Student: Which surface of the target does this nanobody cover?

Tutor: The target is a response regulator from Rhodocytophaga aerolata, possibly one domain of it. The nanobody covers a helix, the following loop and strand, and part of the C-terminal helix. Every structure and outcome here comes from a model's predictions, with nothing measured in a lab.

Student: Here is the target: MKNVTTILIVDDDEASSYLIKDTLQELAITDKVKTVYNGKQALDYLEATLGTTQADESEQGTTLILLDLNMPVMNGFEFLDEFTANYESILNKVSICILTSSVSSKDISRAGRYSIAGFITKPLTVDNLLPILEKER

And the starting nanobody: QVKLEESGGGLVQAGRSLRLSCAASEHTGDNYLLGWFRQAPGKERESVAVIIGANGYTSYADSVKGRFTISRDNAKKTLYLQMNSLKPEDTAVYYCAAFAFRVPNSESWGQGTQVTVSS

Predicted starting complex, target first:
Amino acid sequence: MKNVTTILIVDDDEASSYLIKDTLQELAITDKVKTVYNGKQALDYLEATLGTTQADESEQGTTLILLDLNMPVMNGFEFLDEFTANYESILNKVSICILTSSVSSKDISRAGRYSIAGFITKPLTVDNLLPILEKER
Amino acid sequence: QVKLEESGGGLVQAGRSLRLSCAASEHTGDNYLLGWFRQAPGKERESVAVIIGANGYTSYADSVKGRFTISRDNAKKTLYLQMNSLKPEDTAVYYCAAFAFRVPNSESWGQGTQVTVSS
């Protein structure tokens, strides 16, 4: 069973991130919640925290990414492209759930082509996140 | 790949209702995102309504909120779209789609059913 040990919020909207953190506190699954504001910062964080080999990597839990699609610098799809193409060694340590306001058919279809754990239309709630967390076990 | 078949389209007067059905060849359980999409002549396909299989959470396009309802019947392996208070601008080919989570390139689409709303 894999446990979620870190949640990475990737969202440029501070109000949205605050509400997401509030929901995550209600679930109390981990104390390690990190916020970054675009896909580039997310890649930098993942490389810095998961790119290093440790003696007992089998005990490292899963990093769940809550990924917004619309962000400056590097948007969510640009992140997915870069991450899946160039970060293969850490793909198995990460699970990605899209969390966005966008509902366009183009975005939904494009998202379905990646190996994502879920797709949530904002707002995040305990009810819409909990089933995704249960599948990570 | 799940196979999807839409039915229930047709010609209907504005203000009336229509219910679309989408039969699936196999159970679309907790690991699916399911939805109804539509394409009007000369326009790109757009999302109408989405349901997440794991918890039944639904989301709607702004243009249909309060008028359309997505639902499913797992025993019948069928996804529904109840369309009330239809308007001429709802005229389109309607498609159902299924996307399996954790499987890349998992999308499945029906062949579409025409809905025409006359004024």
């Amino acid at each position: 069973m894999k446990n979620v040990t870190t949640i990475l919020i990737v969202d440029d909207d501070e109000a949205s991130s605050y509400l997401i953190k509030d929901t995550l506190q209600e679930l109390a699954i981990t104390d390690k919640v990190k916020t970054v504001y675009n896909g580039k910062q997310a890649l930098d964080y993942l490389e810095a925290t998961l790119g290093t080999t440790q003696a007992d990597e089998s005990e490292q839990g899963t990093t769940l990414i809550l990924l917004d699609l619309n962000m400056p610098v590097m948007n969510g799809f640009e992140f997915l492209d870069e991450f899946t193409a160039n970060y293969e060694s850490i793909l198995n340590k990460v699970s990605i759930c899209i969390l966005t306001s966008s509902v366009s058919s183009k975005d939904i279809s494009r998202a379905g082509r990646y190996s994502i754990a879920g797709f949530i239309t904002k707002p995040l709630t305990v009810d819409n996140l909990l089933p995704i967390l249960e599948k990570e076990r | 790949q799940v196979k999807l078949e839409e039915s229930g389209g047709g010609l209907v007067q504005a203000g009336r209702s229509l219910r679309l059905s989408c039969a699936a060849s196999e159970h679309t359980g907790d690991n699916y995102l399911l939805g109804w999409f539509r394409q009007a002549p000369g326009k790109e396909r757009e999302s109408v309504a989405v349901i997440i299989g794991a918890n039944g959470y639904t989301s709607y396009a702004d243009s249909v909120k309060g008028r359309f309802t997505i639902s499913r019947d797992n025993a019948k392996k069928t996804l529904y779209l109840q369309m009330n208070s239809l308007k001429p601008e709802d005229t389109a080919v309607y498609y159902c789609a299924a996307f399996a989570f954790r499987v890349p390139n998992s999308e499945s689409w029906g062949q579409g059913t025409q809905v025409t709303v006359s004024s």

Numbering runs sequentially along each chain, without an antibody scheme. What does the binder change S59N do?

Tutor: It leaves predicted binding about the same, so S59 stays. In CDR2, serine grazes target V103, whereas asparagine rests against T121. Polar contacts elsewhere both form and break, perhaps cancelling out.

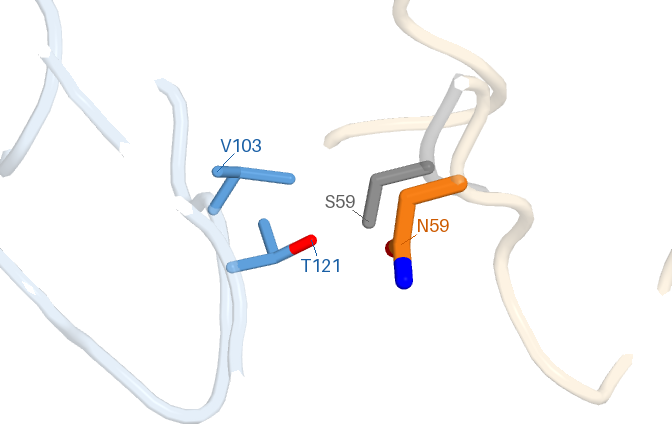
S59N beside target V103 and T121, with the old side chain gray, the new one orange and target residues blue. The close-ups each come from a single predicted structure, whose polar contacts are dashed; some don't hold up in repeat predictions, and the text doesn't count them.

Student: What about P104Q, in CDR3?

Tutor: This mutant is more likely to bind, by the model, and becomes the best design so far. Proline lies against target S115, while glutamine only brushes T84, R113, Y114 and S115. These contacts don't explain the gain.

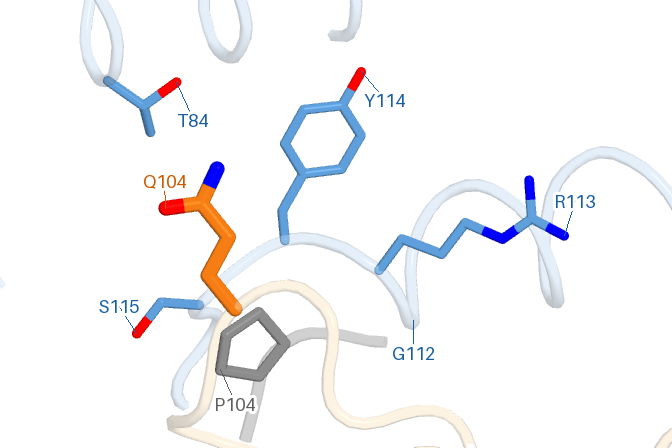
P104Q with target T84 and G112 through S115.

Student: And I52F, in CDR2?

Tutor: It is predicted to impair binding severely. Isoleucine sits against the target's hydrophobic I108 and F119; with phenylalanine, the model cannot place the binder reliably. The ring may be too bulky there.

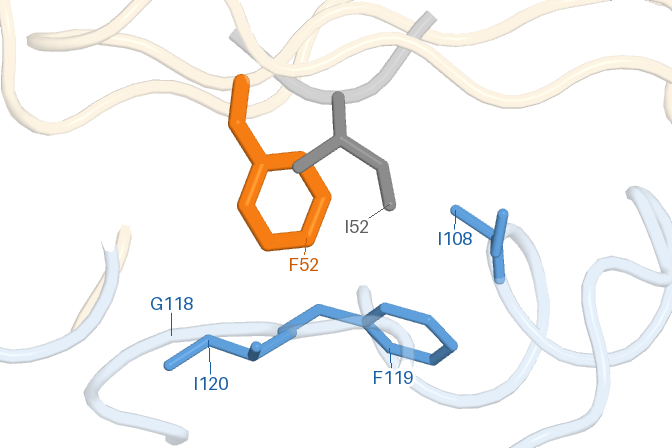
I52F with target I108, G118, F119 and I120.

Student: How does Y57N fare?

Tutor: It is predicted to improve binding greatly, and is carried forward. The CDR2 tyrosine lies against target I108 and T121, whereas asparagine just reaches N128. The binder shifts: its D30 gains a salt bridge to target K135, its L33 meets F119, and its F37 moves from S109 to S105, though its S47 loses hydrogen bonds to S105 and K106. Removing the large ring may permit a better overall fit.

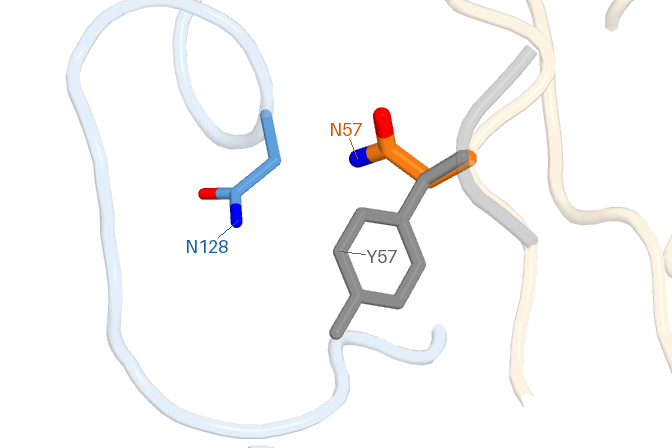
Y57N near target N128, with the old binder laid onto the new pose.

Student: What if N57Y, F101L, R102F and Q104P come together?

Tutor: That mutant is far less likely to bind, by the model, and has no dependable pose. It reverses both earlier gains and alters CDR3's F101, which covers target A117 through F119, and R102, which pairs with target E136. No single change can be blamed.

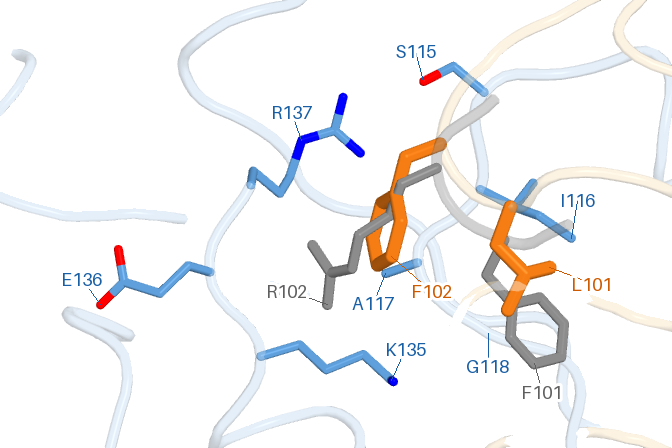
R102F and F101L with target S115 through G118 and K135 through R137.

Student: What does E107Q do?

Tutor: It is predicted to impair binding. The CDR3 glutamate hydrogen-bonds to S109 on the target helix, which glutamine hardly touches. A charged carboxylate is probably the better acceptor for that hydroxyl.

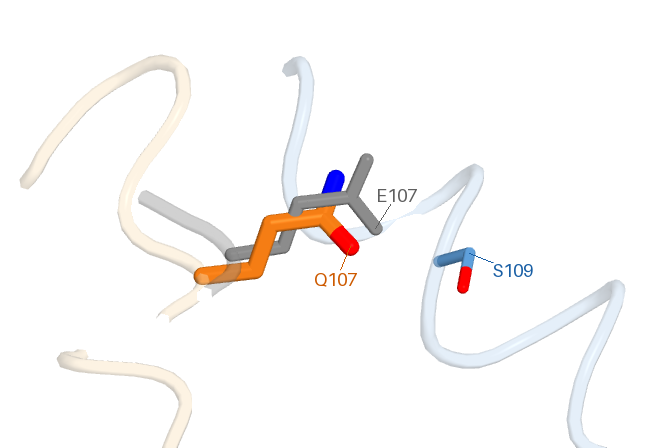
E107Q beside target S109.

Student: And N55G, F99I, F101L and Q104P together?

Tutor: By the model, this mutant is less likely to bind. Glycine loses binder N55's hydrogen bond to the target's D127 backbone, and leucine only skims the stretch that F101 covers. Binder I99 still meets target I108, and P104 rests on Y114 and S115. The losses may outweigh those contacts, but the effects are mixed together.

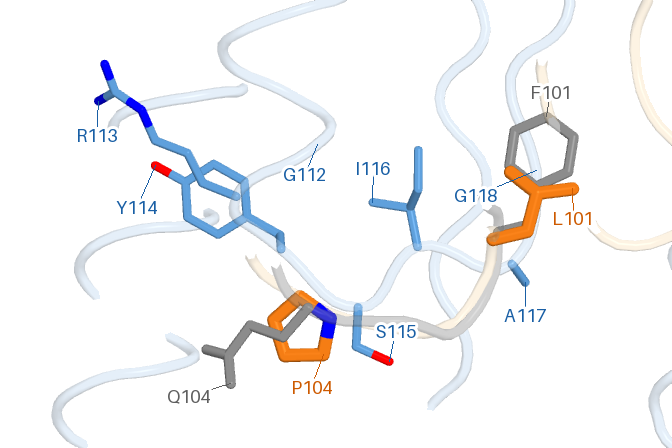
F101L and Q104P with target G112 through G118.

Student: What happens with I52E?

Tutor: The change is predicted to impair binding greatly. Isoleucine's packing against target F119 gives way to glancing contacts with F119 through T121 and N128, and binder N55 loses its bond to D127. Here the carboxylate may give up water without finding a hydrogen-bond partner.

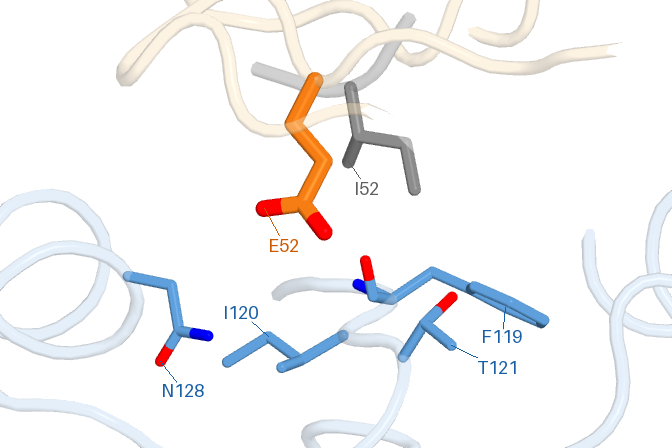
I52E with target F119, I120, T121 and N128.

Student: How about F101Y?

Tutor: It makes the nanobody less likely to bind, by the model. Tyrosine still covers target A117 through F119 and adds I116, but binder S47 and N55 lose hydrogen bonds to the target backbone. Accommodating the hydroxyl may nudge the rest of the interface.

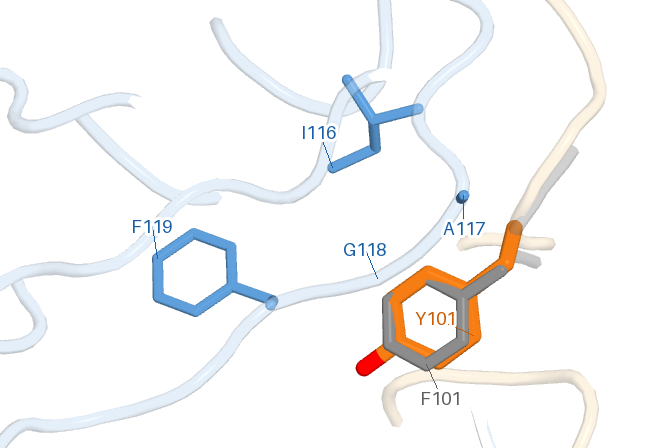
F101Y with target I116 through F119.

Student: What of N31Y, I52M, N55W and N105Q?

Tutor: Together they are predicted to impair binding sharply, leaving no trustworthy pose. Beforehand, binder N31 grazes target K135, I52 meets F119, and N55 and N105 bond to the backbones of target D127 and G112. Larger side chains may crowd these places, though none is isolated.

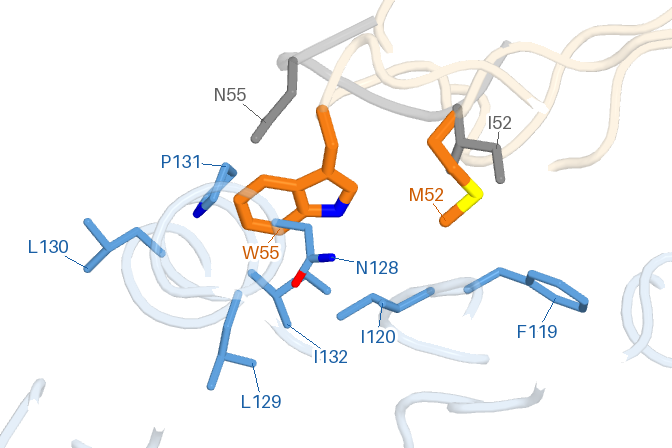
N55W and I52M, laid onto the earlier design's pose, with target F119, I120 and N128 through I132.

Student: And N31A, S59R, F99N and F101Y?

Tutor: This mutant is much less likely to bind, by the model, which finds no convincing placement. In CDR3, F99 had leaned on target I108 and S109, and a small polar asparagine probably replaces that ring poorly. F101Y is already unfavorable alone, however, and the other changes may contribute.

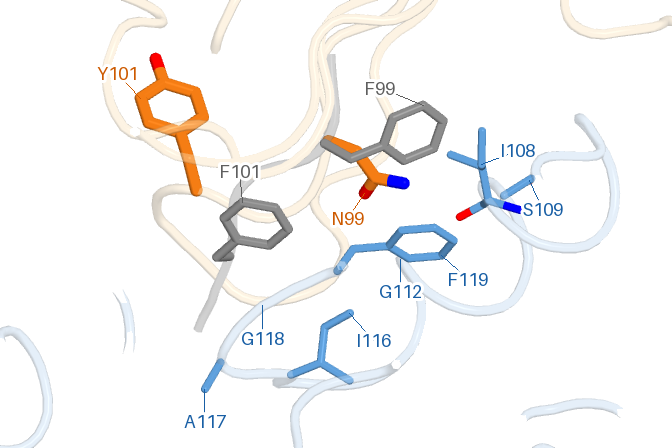
F101Y and F99N, laid onto the earlier design's pose, with target I108, S109, G112 and I116 through F119.

Student: What follows from L33S, F99Q, V103R and S106G?

Tutor: The set is predicted to impair binding heavily, and the pose becomes uncertain. Binder L33, in CDR1, and F99 both cover target I108, with L33 also reaching F119. Binder V103 and S106 lie by target G112, with S106 bonding backbone to backbone. Lost hydrophobic cover is a plausible cause, but the changes aren't separated.

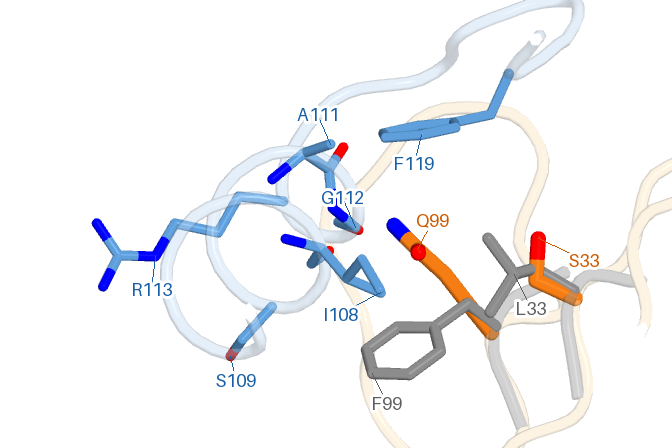
F99Q and L33S, laid onto the earlier design's pose, with target I108, S109, A111 through R113 and F119.

Student: What about R102T alone?

Tutor: The nanobody becomes far less likely to bind, by the model, with no reliable pose. Arginine forms a salt bridge with target E136, bonds to the I132 backbone and lies along A117 and K135, while its own backbone bonds to S115 and I116. Threonine lacks the reach and charge, which probably unsettles this whole anchor.

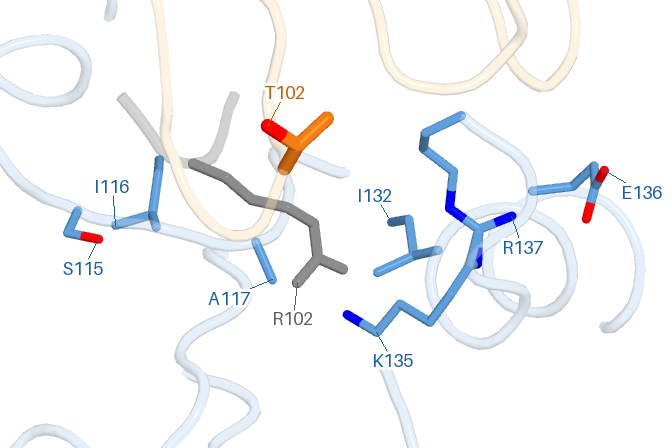
R102T with target S115 through A117, I132 and K135 through R137.

Student: And F101L by itself?

Tutor: It is predicted to impair binding greatly. Leucine keeps target A117 and G118 but loses F119, and binder D30 loses its salt bridge to K135. Glycine leaves the target strand's backbone exposed, so a flat ring probably covers it better than a shorter, branched side chain.

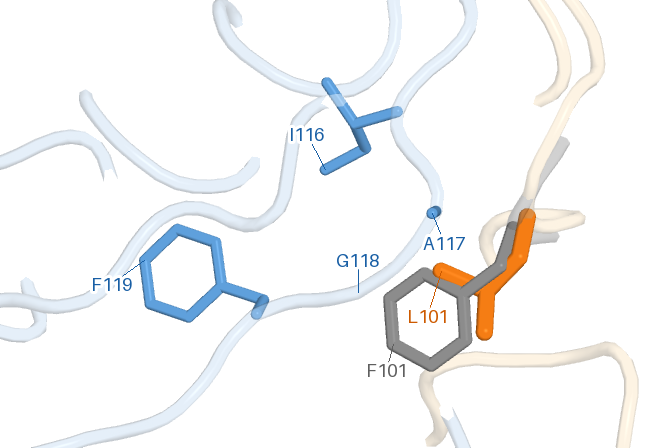
F101L with target I116 through F119.

Student: What does the binder change V103T do?

Tutor: By the model, it leaves the nanobody much less likely to bind, and no pose is credible. This CDR3 valine only brushes target G112, Y114 and S115, so contacts don't explain so large an effect. It might support the loop's shape.

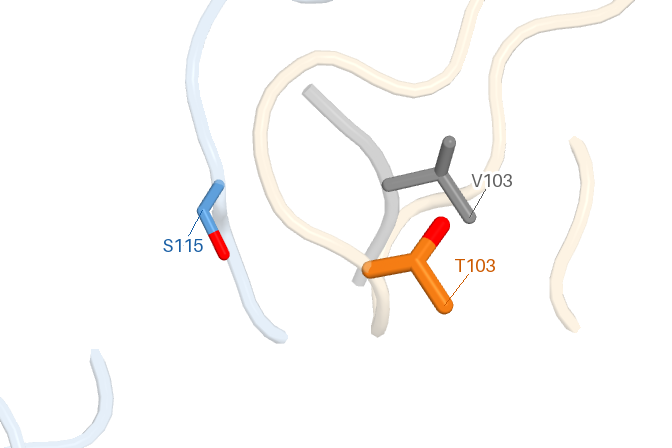
V103T beside target S115.

Student: How does S59G turn out?

Tutor: It is predicted to impair binding. Serine lightly touches target V103 and T121, and glycine keeps only V103, although binder N31 and N57 gain contacts. That balance offers no clear reason; extra flexibility in CDR2 is one possibility.

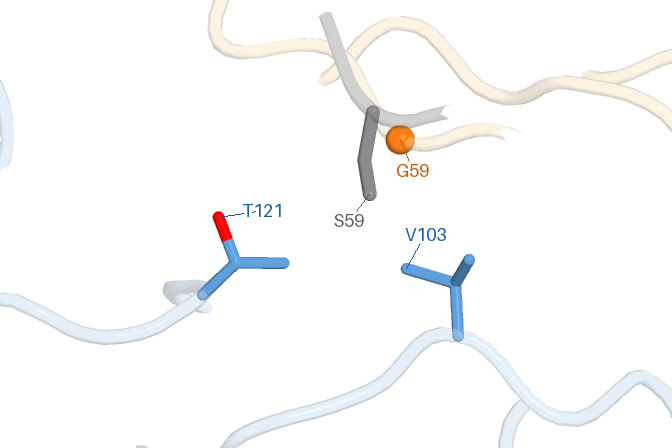
S59G with target V103 and T121.

Student: And I52E, G56P, S59P and Q104P together?

Tutor: This mutant is far more likely to bind, by the model, and becomes the best design so far. Where isoleucine met target F119, E52 lies along F119 through T121 and hydrogen-bonds to both the side chain and backbone of T121. Binder P56 rests on target D127 and N128, where glycine had no steady contact. Replacing faint contacts, P59 settles on target T121, and P104 on Y114 and S115.

Since I52E alone is strongly unfavorable, the CDR2 prolines may stiffen the loop and hold the carboxylate by its partners. That is an inference, and the gain belongs to the combination.

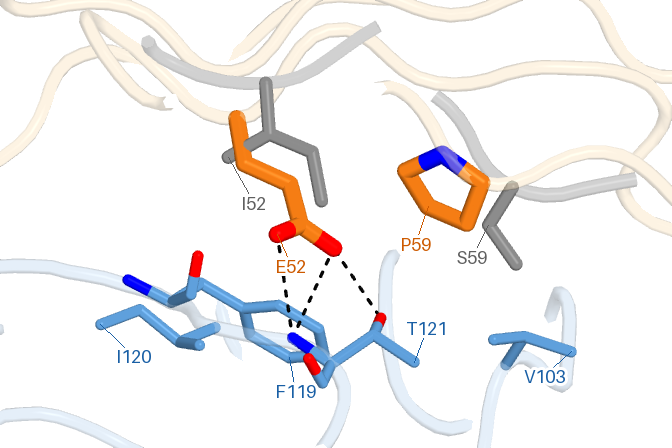
I52E and S59P with target V103 and F119 through T121.

Student: Which design is best overall?

Tutor: That one, which is far more likely to bind than the start, by the model, and has a confidently predicted interface. It carries I52E, G56P, Y57N and S59P, with position 104 back to proline.

Its sequence is: QVKLEESGGGLVQAGRSLRLSCAASEHTGDNYLLGWFRQAPGKERESVAVIEGANPNTPYADSVKGRFTISRDNAKKTLYLQMNSLKPEDTAVYYCAAFAFRVPNSESWGQGTQVTVSS

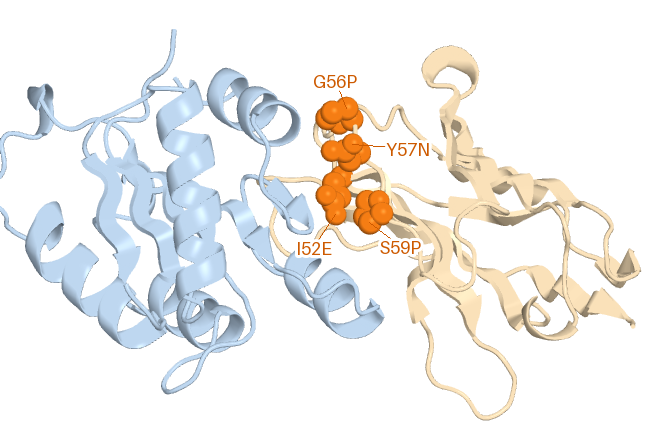
The whole final complex, with the target pale blue, the binder pale orange and side chains that differ from the start as orange spheres.

Student: So what does this target want from a binder?

Tutor: The predictions favor a hydrophobic center, with binder L33, F37 and F99 around target I108, and binder F101 across A117 through F119. Around it, they favor arginine at 102 for target E136, glutamate at 107 for target S109, and CDR3 backbone bonds to target G112, R113 and I116. In CDR2, they prefer asparagine to tyrosine at 57, and glutamate at 52 facing target T121 in the combination that includes prolines at 56 and 59.

They argue against phenylalanine or an unsupported glutamate at binder position 52, glycine at 59, leucine or tyrosine at 101, threonine at 102 or 103, and glutamine at 107. Polar replacements at 33 and 99 also look risky, though that evidence comes only from combined changes.